User: The target is the DUF447 family protein from Synergistales, and the binder is a nanobody. Residue numbers simply count along each chain.

Target sequence: MIYEVIVSTLNSEGLPNWAPMGLIEQQGSYFLHVFKGSHTYENLMTRGEFVANATDDILAFCLSALGEPVFNCIPALRVSGFVYVEACSWMEFEAVATEEDDLAGRFSCRLLYSDARRSYRGYNRAKGSIMELLVAATRYRLYDRQFFNGLISNAKALVERTGGEREAQALAFVEDYLEEVFDEGRSR

Starting nanobody sequence: EVQLVESGGGLVQPGGSLRLSCAASGSISGWYVMAWYRQAPGKGRELVAGIIGRSFKQYADSVKGRFTISRDNAKNTLYLQMNSLRPEDTAVYYCAFRYLGGGDFRGPDYWGQGTLVTVSS

A model of the two together, with the target as the first chain:
């Protein structure tokens, strides 16, 4: 299983970094694959502790993936780290690097604590479509503008039918990102 | 290279207002955040407010409703309107440009030298 979560780590100054990641669960064990050169990689190599935030907040995923978000948070209980206040639940982990290649490190993660703070309301199709758009947007060099026009059109329809203001903001944020990166090198 | 010059700091009484400016020069394009950070004596640097990409504004909870971030794209100038100032707002305020990589990656960061704001009776 791979769960899409927002990972918080601490830098050397004790300030949080927020990044979306796949939390891997295999046979009761937990793992992260973290790209070298990322803030999360640097922070985990310095301090092997993190919080995995399970949230249905698609705007938080977009901001953590493409931006530098200001999240309201509370201190974690067992690790040096922070919990996103809009998380449905969270898990606090100790992490040790076990393998690496040229691109990434594999971390073995020991669960120290978990709790819940907000109700999960169920499956939302607008949020799902924005997640697919977001994942593709982080790899925009692999695709052309026409590919994204299809994903955006689908996400717009689903936001109109099943989304709210926060989903509309998330979609607009990803659209702004894509417009900028495809217009890179043009005079504006 | 991006160069940043802050201005507008000073001494003000509690409840007063200041407007900070950050003039940016150099080659400015792509996906980035423009932000105000502050550092009080004996504390770490903290984000005050930022604009991500074209228009997505964010504020620290401690300044919401009192501070307003804005940008003049024609002048490449970032502003922070600070109203209802409190003694705890006393800090050196820094302007920053942070180029955002895809995902959780480091981009080049550019910082101003800072401008002091003192809120005291």

The structures and the effects on binding discussed here are all computed; none has been measured.

The first step is G30L, in CDR1 of the binder. Gly30 has no side chain, but its backbone hydrogen-bonds to the target's Glu180. What does leucine do there?

Reply: G30L is predicted to bind much worse, so the working design remains the starting one. The model no longer settles on a convincing placement for the nanobody, which leaves no new contacts to read. A plausible reason is size: leucine puts bulk where glycine had none, right beside the target's helix.

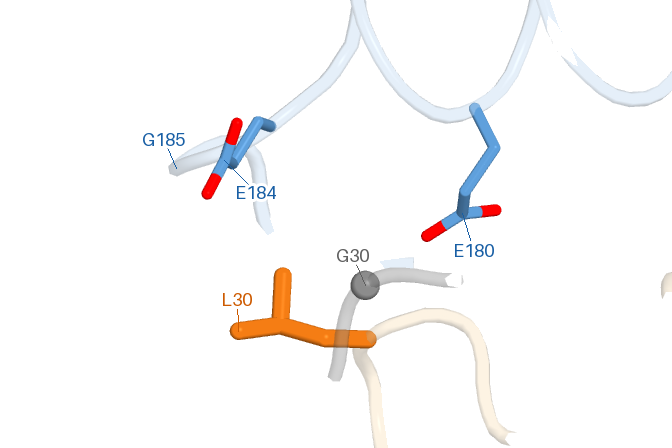
Close-up of G30L laid onto the earlier pose, with the old residue in gray, the new one in orange and the target's Glu180, Glu184 and Gly185 in blue. These views use one predicted model apiece and draw its polar contacts as dashes; only those that persist from model to model count as bonds in the text.

User: Next is R98A, in CDR3. Arg98 packs against the target's Glu68 and forms a salt bridge with it. Can the binder do without that?

Reply: The calculation strongly disfavors this edit, and the working design is unchanged. Again no reliable pose emerges. Alanine is small and uncharged, so it cannot pair with Glu68, and losing that attraction is the likely cause.

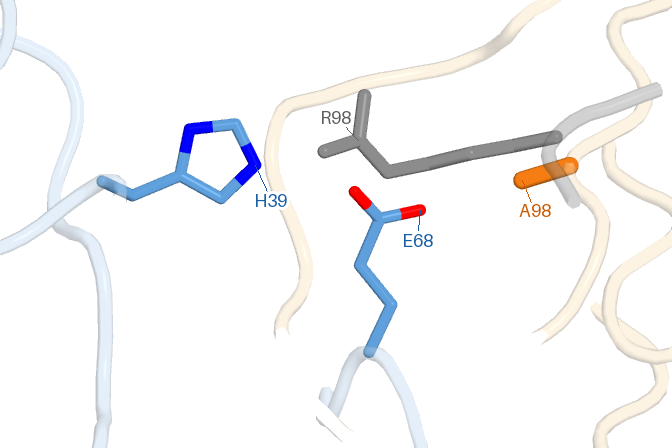
Close-up of R98A laid onto the earlier pose, with the target's His39 and Glu68.

User: The third step joins three edits, W31L + D104L + F105Y. What is each old residue doing?

Reply: Trp31, in CDR1, lies across the target's Phe173, Asp176, Tyr177 and Glu180, and its side chain hydrogen-bonds to the backbone of Leu66. Asp104, in CDR3, hydrogen-bonds to Asn17 and Thr40, pairs backbone to backbone with His39, and packs around Ala19 and Ser38. Its neighbor Phe105 rests on Phe35, Gly37 and Ser38.

Together the edits are predicted to be highly deleterious, and none is kept. The interface cannot be modelled with confidence. Leucine's side chain cannot form hydrogen bonds, so both leucines give up polar contacts, which may be the trouble. The step cannot say which edit matters most.

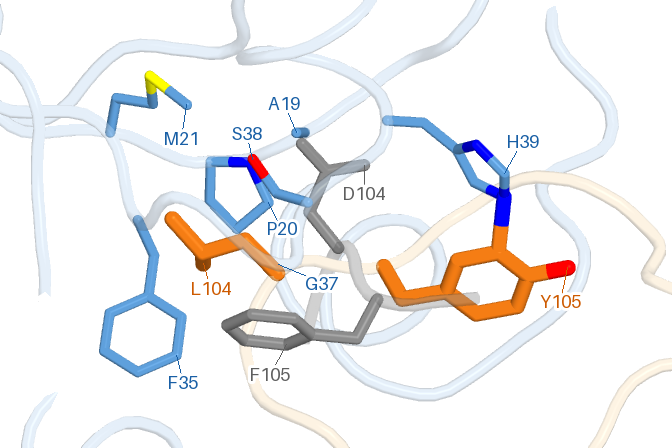
Close-up of D104L and F105Y, with target residues including Phe35, Gly37, Ser38 and His39.

User: Now Y59I + R98N + D104S, on the same starting design. Tyr59, in CDR2, has no lasting contact with the target, while Arg98 and Asp104 have the roles already described. Does this trio fare any differently?

Reply: Predicted binding is about the same, so the edits are not carried forward. Asn98 still reaches Glu68, now through a hydrogen bond, while Ser104 only grazes His39 and Glu42. The whole pose shifts. The binder's Ile52 gains Pro69, and Leu100 and Phe105 gain Glu68; in exchange, Gln58 loses its bond to the backbone of Glu68 and Phe105 leaves Gly37. These gains may offset the losses. Asparagine, unlike alanine, is polar enough to keep a link to Glu68.

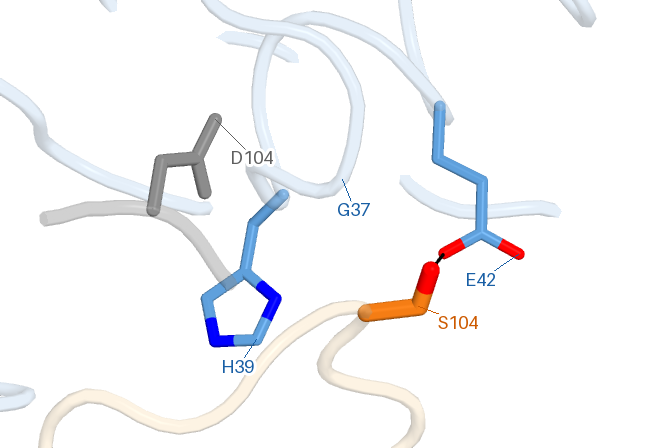
Close-up of D104S with the old binder laid onto the new pose, showing the target's Gly37, His39 and Glu42.

User: Then F56Q + F105M. Phe56, in CDR2, sits among the target's Leu59, Leu63 and Phe173; Phe105 still touches Phe35, Gly37 and Ser38. What happens when both aromatics go?

Reply: This pair is predicted to bind much worse, and the working design stays as it was. No dependable pose is found. Polar glutamine is probably a poor match for the greasy surroundings of position 56, although the two edits are not separated here.

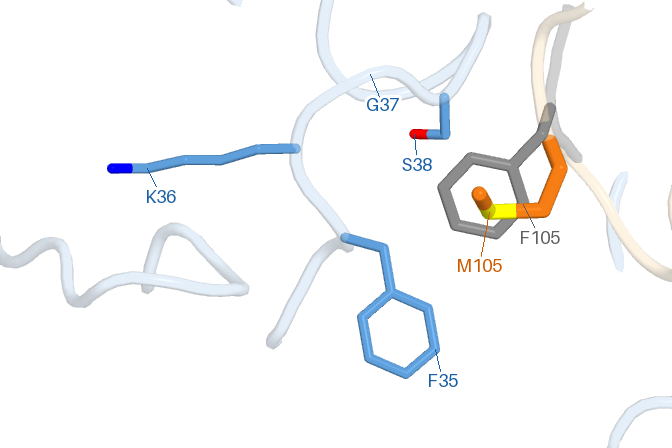
Close-up of F105M, with the target's Phe35, Lys36, Gly37 and Ser38.

User: V33T is a single edit in CDR1. Val33 makes only slight contact with Glu68. Does a residue that does so little matter?

Reply: It does here: V33T is favored by the calculation and joins the working design. Yet Thr33 shows no lasting contact of its own, and Ile52 even loses its packing on Gly67. The contacts do not explain the gain.

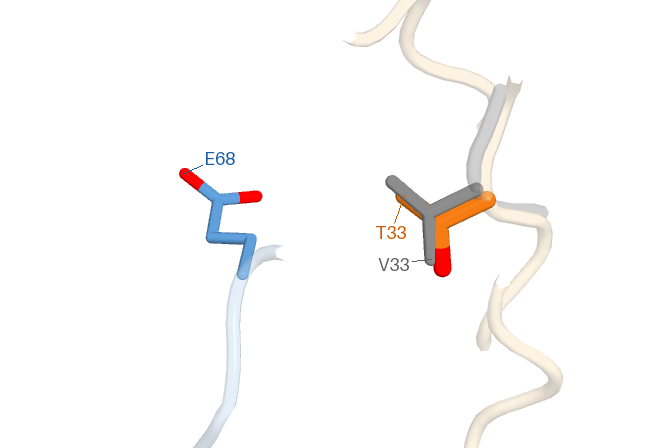
Close-up of V33T, with the target's Glu68.

User: With Thr33 in place, the next step is Q58E + D104E. Gln58, in CDR2, now hydrogen-bonds to the backbone of Val70, and Asp104 keeps its network around Asn17, His39 and Thr40. Is a longer acid acceptable at 104?

Reply: The step is predicted to be neutral, and the working design does not change. Glu58 keeps the bond to Val70's backbone. Glu104, however, gives up the whole network and merely packs on Phe35. Why that costs so little is not clear from the contacts.

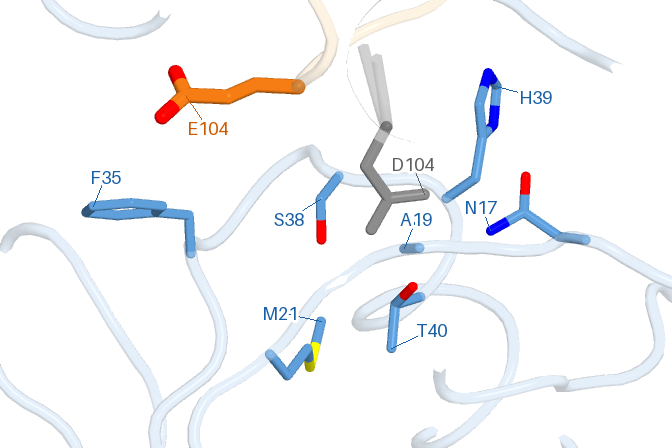
Close-up of D104E, with target residues including Asn17, Phe35, His39 and Thr40.

User: F105E + D109F comes next, both in CDR3. Phe105 packs on Phe35, Gly37 and Ser38, while Asp109 has no steady partner. One edit removes an aromatic and the other adds one. How does the pair do?

Reply: Predicted binding is stronger, and both edits are carried forward. Glu105 keeps only Phe35, and Phe109 lightly brushes Glu68. Elsewhere, Ile52 now packs on Gly67 and Glu68, and Arg54's backbone gains a hydrogen bond to Asp176. Gln58 loses its bond to Val70, and Arg106 its packing on His39. The new CDR2 contacts may help, but credit cannot be divided between the two edits.

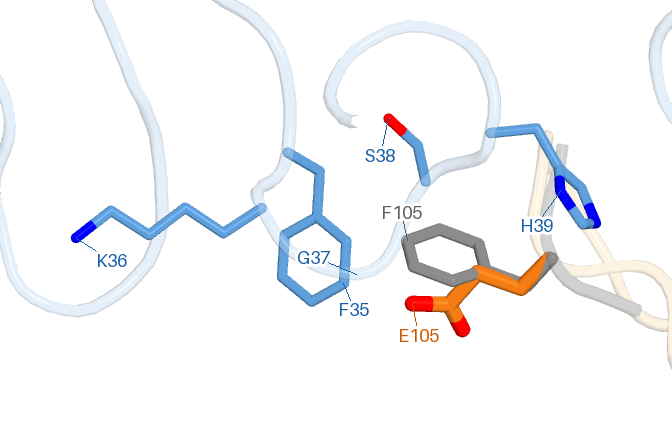
Close-up of F105E, with target residues including Phe35, Gly37, Ser38 and His39.

User: From that design, try D104I + E105W. Asp104 still bonds to Asn17, His39 and Thr40, and Glu105 touches Phe35. Would two greasy side chains grip better?

Reply: They are predicted to bind much worse, so Asp104 and Glu105 stay. Ile104 packs only on Ser38 and Trp105 only on Gly37, although Gln58 regains its bond to Val70's backbone. Position 104 has polar neighbors, and isoleucine's side chain cannot hydrogen-bond with them. That fits the earlier steps, where serine and glutamate sat in neutral combinations and leucine in a poor one.

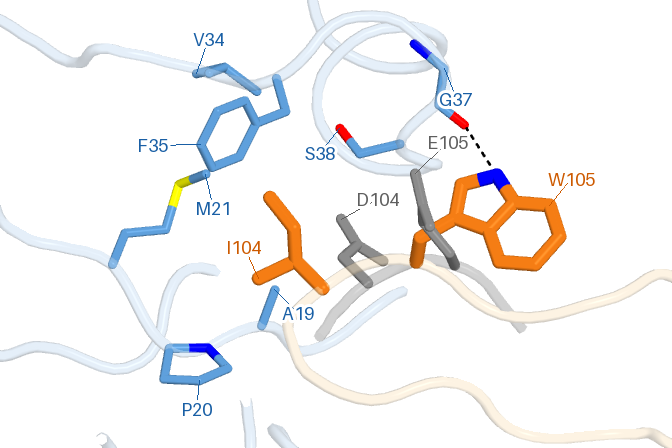
Close-up of D104I and E105W, with target residues including Ala19, Phe35, Gly37 and Ser38.

User: K57I + R98S + Y99L follows. Lys57, in CDR2, and Tyr99, in CDR3, have no steady contacts; Arg98 holds its salt bridge with Glu68. Is serine enough at 98?

Reply: Not in this company: the combination is strongly disfavored by the calculation, and the working design stands. The model gives no trustworthy pose. Serine is short and uncharged, so losing the pairing with Glu68 is a likely factor, in line with R98A. The other two edits could also contribute.

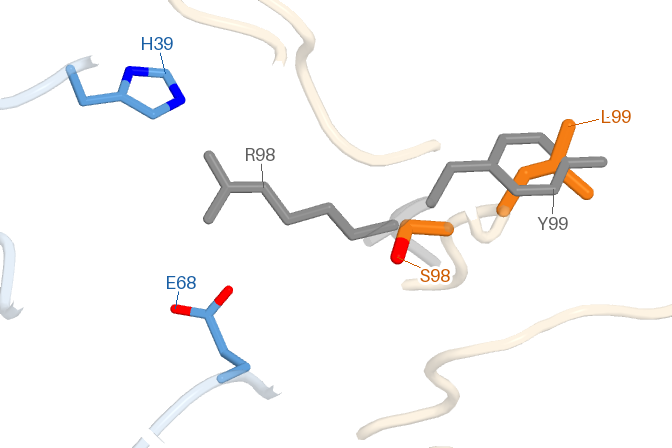
Close-up of R98S and Y99L laid onto the earlier pose, with the target's His39 and Glu68.

User: What about W31I + Q58E + F109Y? Trp31 keeps its broad contact with the helix residues and its bond to Leu66's backbone. Gln58 now bonds to the backbone of Glu68 and packs on Val70, and Phe109 just brushes Glu68.

Reply: The trio is predicted to be highly deleterious, and nothing is kept. Once more the binder finds no convincing placement. Suspicion falls on W31I, because isoleucine is smaller than tryptophan, is not aromatic and cannot replace the side-chain hydrogen bond. Q58E was part of a neutral step earlier, but this step does not isolate the cause.

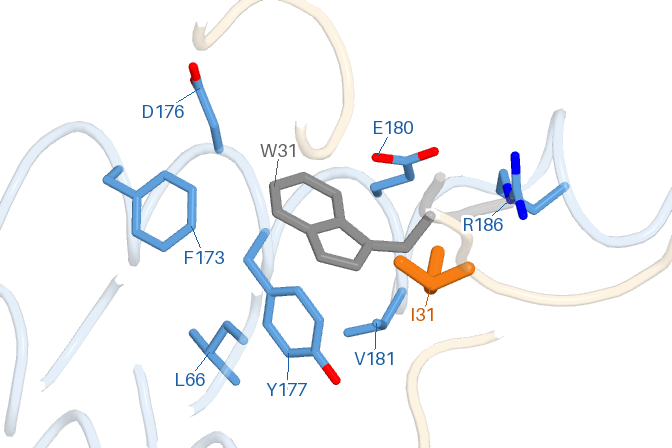
Close-up of W31I, with target residues including Leu66, Phe173, Asp176, Tyr177 and Glu180.

User: F56N tests position 56 alone. Phe56 still packs on Leu59, Leu63 and Phe173. Does asparagine hold on?

Reply: Only in part, and predicted binding is much weaker, so Phe56 remains. Asn56 keeps Phe173 but loses both leucines. A small polar side chain is likely a poor substitute for an aromatic ring in this greasy pocket. With no other edit involved, the drop belongs to this one.

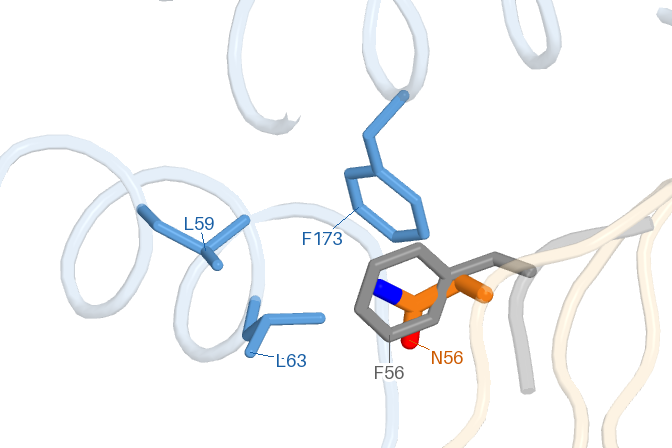
Close-up of F56N, with the target's Leu59, Leu63 and Phe173.

User: Q58I is another single edit. Gln58 has its bond to Glu68's backbone and its packing on Val70. Is that bond essential?

Reply: Apparently not: the calculation puts Q58I level with the working design, which is kept. Ile58 only skims Glu68 and Val70. Around it, Thr33 gains a hydrogen bond to Glu68, Arg54 a salt bridge with Asp183, and Arg106 packing on Pro69. Against that, Asp104 loses its side-chain bond to His39's backbone, and Arg106 its salt bridge with Glu68. Gains and losses may roughly cancel.

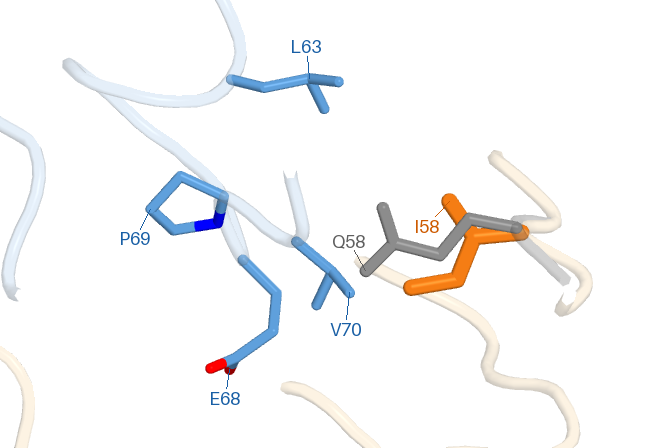
Close-up of Q58I, with the target's Leu63, Glu68, Pro69 and Val70.

User: Then I52R, also in CDR2. Ile52 packs on Gly67, Glu68 and Phe173. With Glu68 so close, could an arginine profit?

Reply: I52R is predicted to bind worse, and Ile52 stays. Arg52 still packs on Glu68 and Phe173 but forms no salt bridge, and it loses Gly67. Arg54 trades its contacts with Asp176 for packing on Glu179 and a salt bridge with Asp183; Ser55 gains a bond to Asp176, while Gln58 loses Glu68's backbone. A long charged side chain probably suits Phe173 less well than compact, greasy isoleucine.

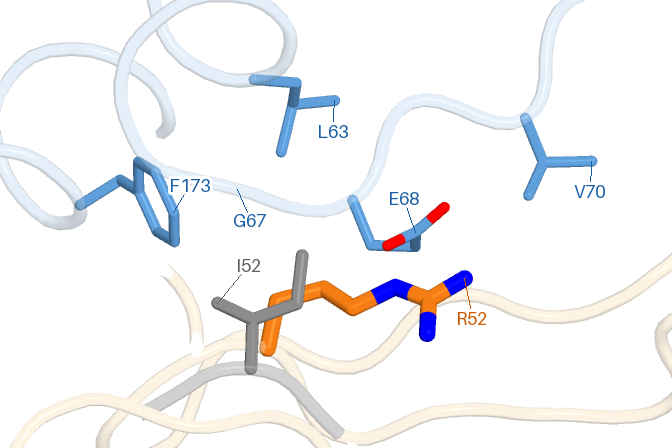
Close-up of I52R, with the target's Leu63, Gly67, Glu68, Val70 and Phe173.

User: R98N + R106Y changes two CDR3 arginines. Arg98 has its salt bridge with Glu68. Arg106 has one too, plus side-chain bonds to the backbones of Ser64 and Gly67 and a backbone bond to His39. What replaces all this?

Reply: Quite a lot, yet the pair is predicted to bind much worse and is dropped. Asn98 hydrogen-bonds to Glu68. Tyr106 packs on Gly37, Ser38, His39 and Glu42 and bonds to Glu42. Still, Glu68 loses both positive partners, which is the likely weakness. Because R98N appeared in a neutral step before, R106Y is the stronger suspect, though unproven.

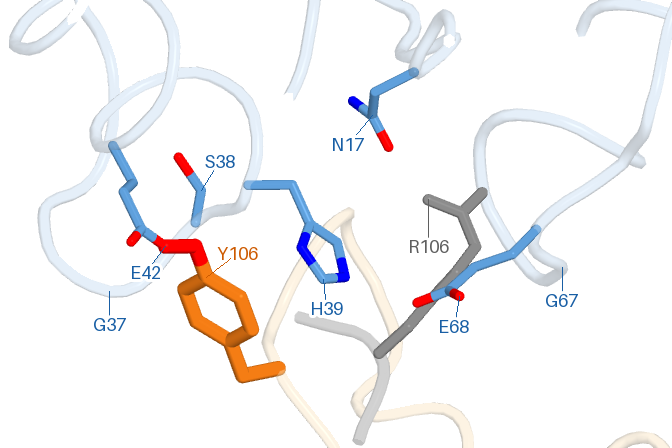
Close-up of R106Y, with target residues including His39, Glu42, Gly67 and Glu68.

User: Next, G101Y + E105Q + G107S, all in CDR3. Gly101 lightly touches Ala65 and Leu66, Glu105 packs on Phe35, and Gly107 has no steady contact. What does this step bring?

Reply: The combination is predicted to be beneficial, and all three edits enter the working design. The visible changes are small: Tyr101 grazes Tyr177, Gln105 packs on Gly37 instead of Phe35, and Thr33 now packs on Glu68. Ser107 stays free of the target. These contacts hardly account for the gain, and no single edit can claim it.

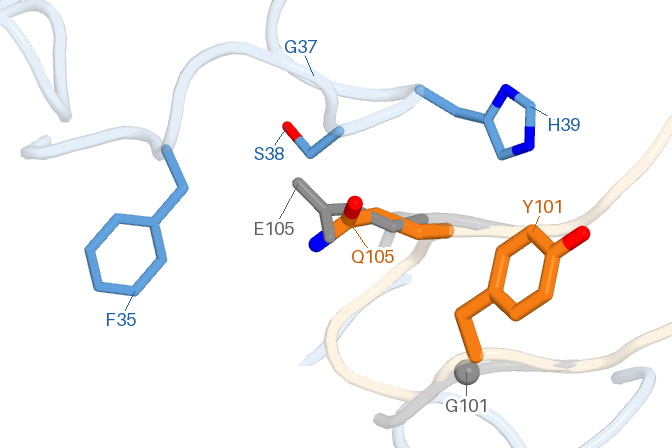
Close-up of E105Q and G101Y, with the target's Phe35, Gly37, Ser38 and His39.

User: Which design comes out best overall?

Reply: This last one, which carries V33T, G101Y, F105Q, G107S and D109F relative to the start. It is predicted to bind far better than the starting nanobody, with a confidently modelled interface.

Final nanobody sequence: EVQLVESGGGLVQPGGSLRLSCAASGSISGWYTMAWYRQAPGKGRELVAGIIGRSFKQYADSVKGRFTISRDNAKNTLYLQMNSLRPEDTAVYYCAFRYLYGGDQRSPFYWGQGTLVTVSS

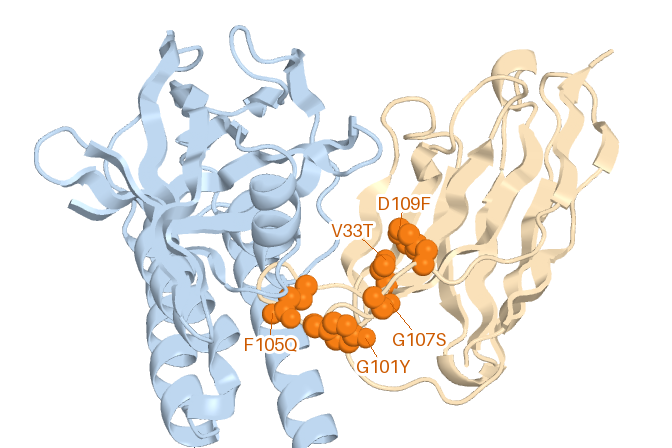
The whole final complex, with the target in pale blue, the binder in pale orange and the side chains that differ from the start as orange spheres.

User: So what does this target want from a binder?

Reply: The predictions favor greasy side chains where the target is greasy. Position 56 wants an aromatic ring among Leu59, Leu63 and Phe173, and polar replacements should be avoided. Position 52 prefers isoleucine to arginine. Trp31 looks valuable for its broad contact and its bond to Leu66's backbone; leucine and isoleucine appeared there only in failing combinations.

Around Glu68, positive charge is favored. Arg98 should not become alanine, though asparagine may be tolerated. Arg106 is probably worth keeping, on less certain evidence. Arg54 also suits its acidic neighbors, Asp176, Glu180 and Asp183, but was never varied.

Position 104 seems to need a polar side chain: aspartate, serine and glutamate are all compatible with similar predicted binding, while leucine and isoleucine appear only in poor combinations. Position 30 is best left as glycine, since leucine there is strongly disfavored.

Positions 58 and 105 are more forgiving. Threonine at 33 is favored on its own, while the gains involving 101, 105, 107 and 109 belong to combinations. For these improvements the contacts offer only a partial explanation, so they are better treated as leads than as rules.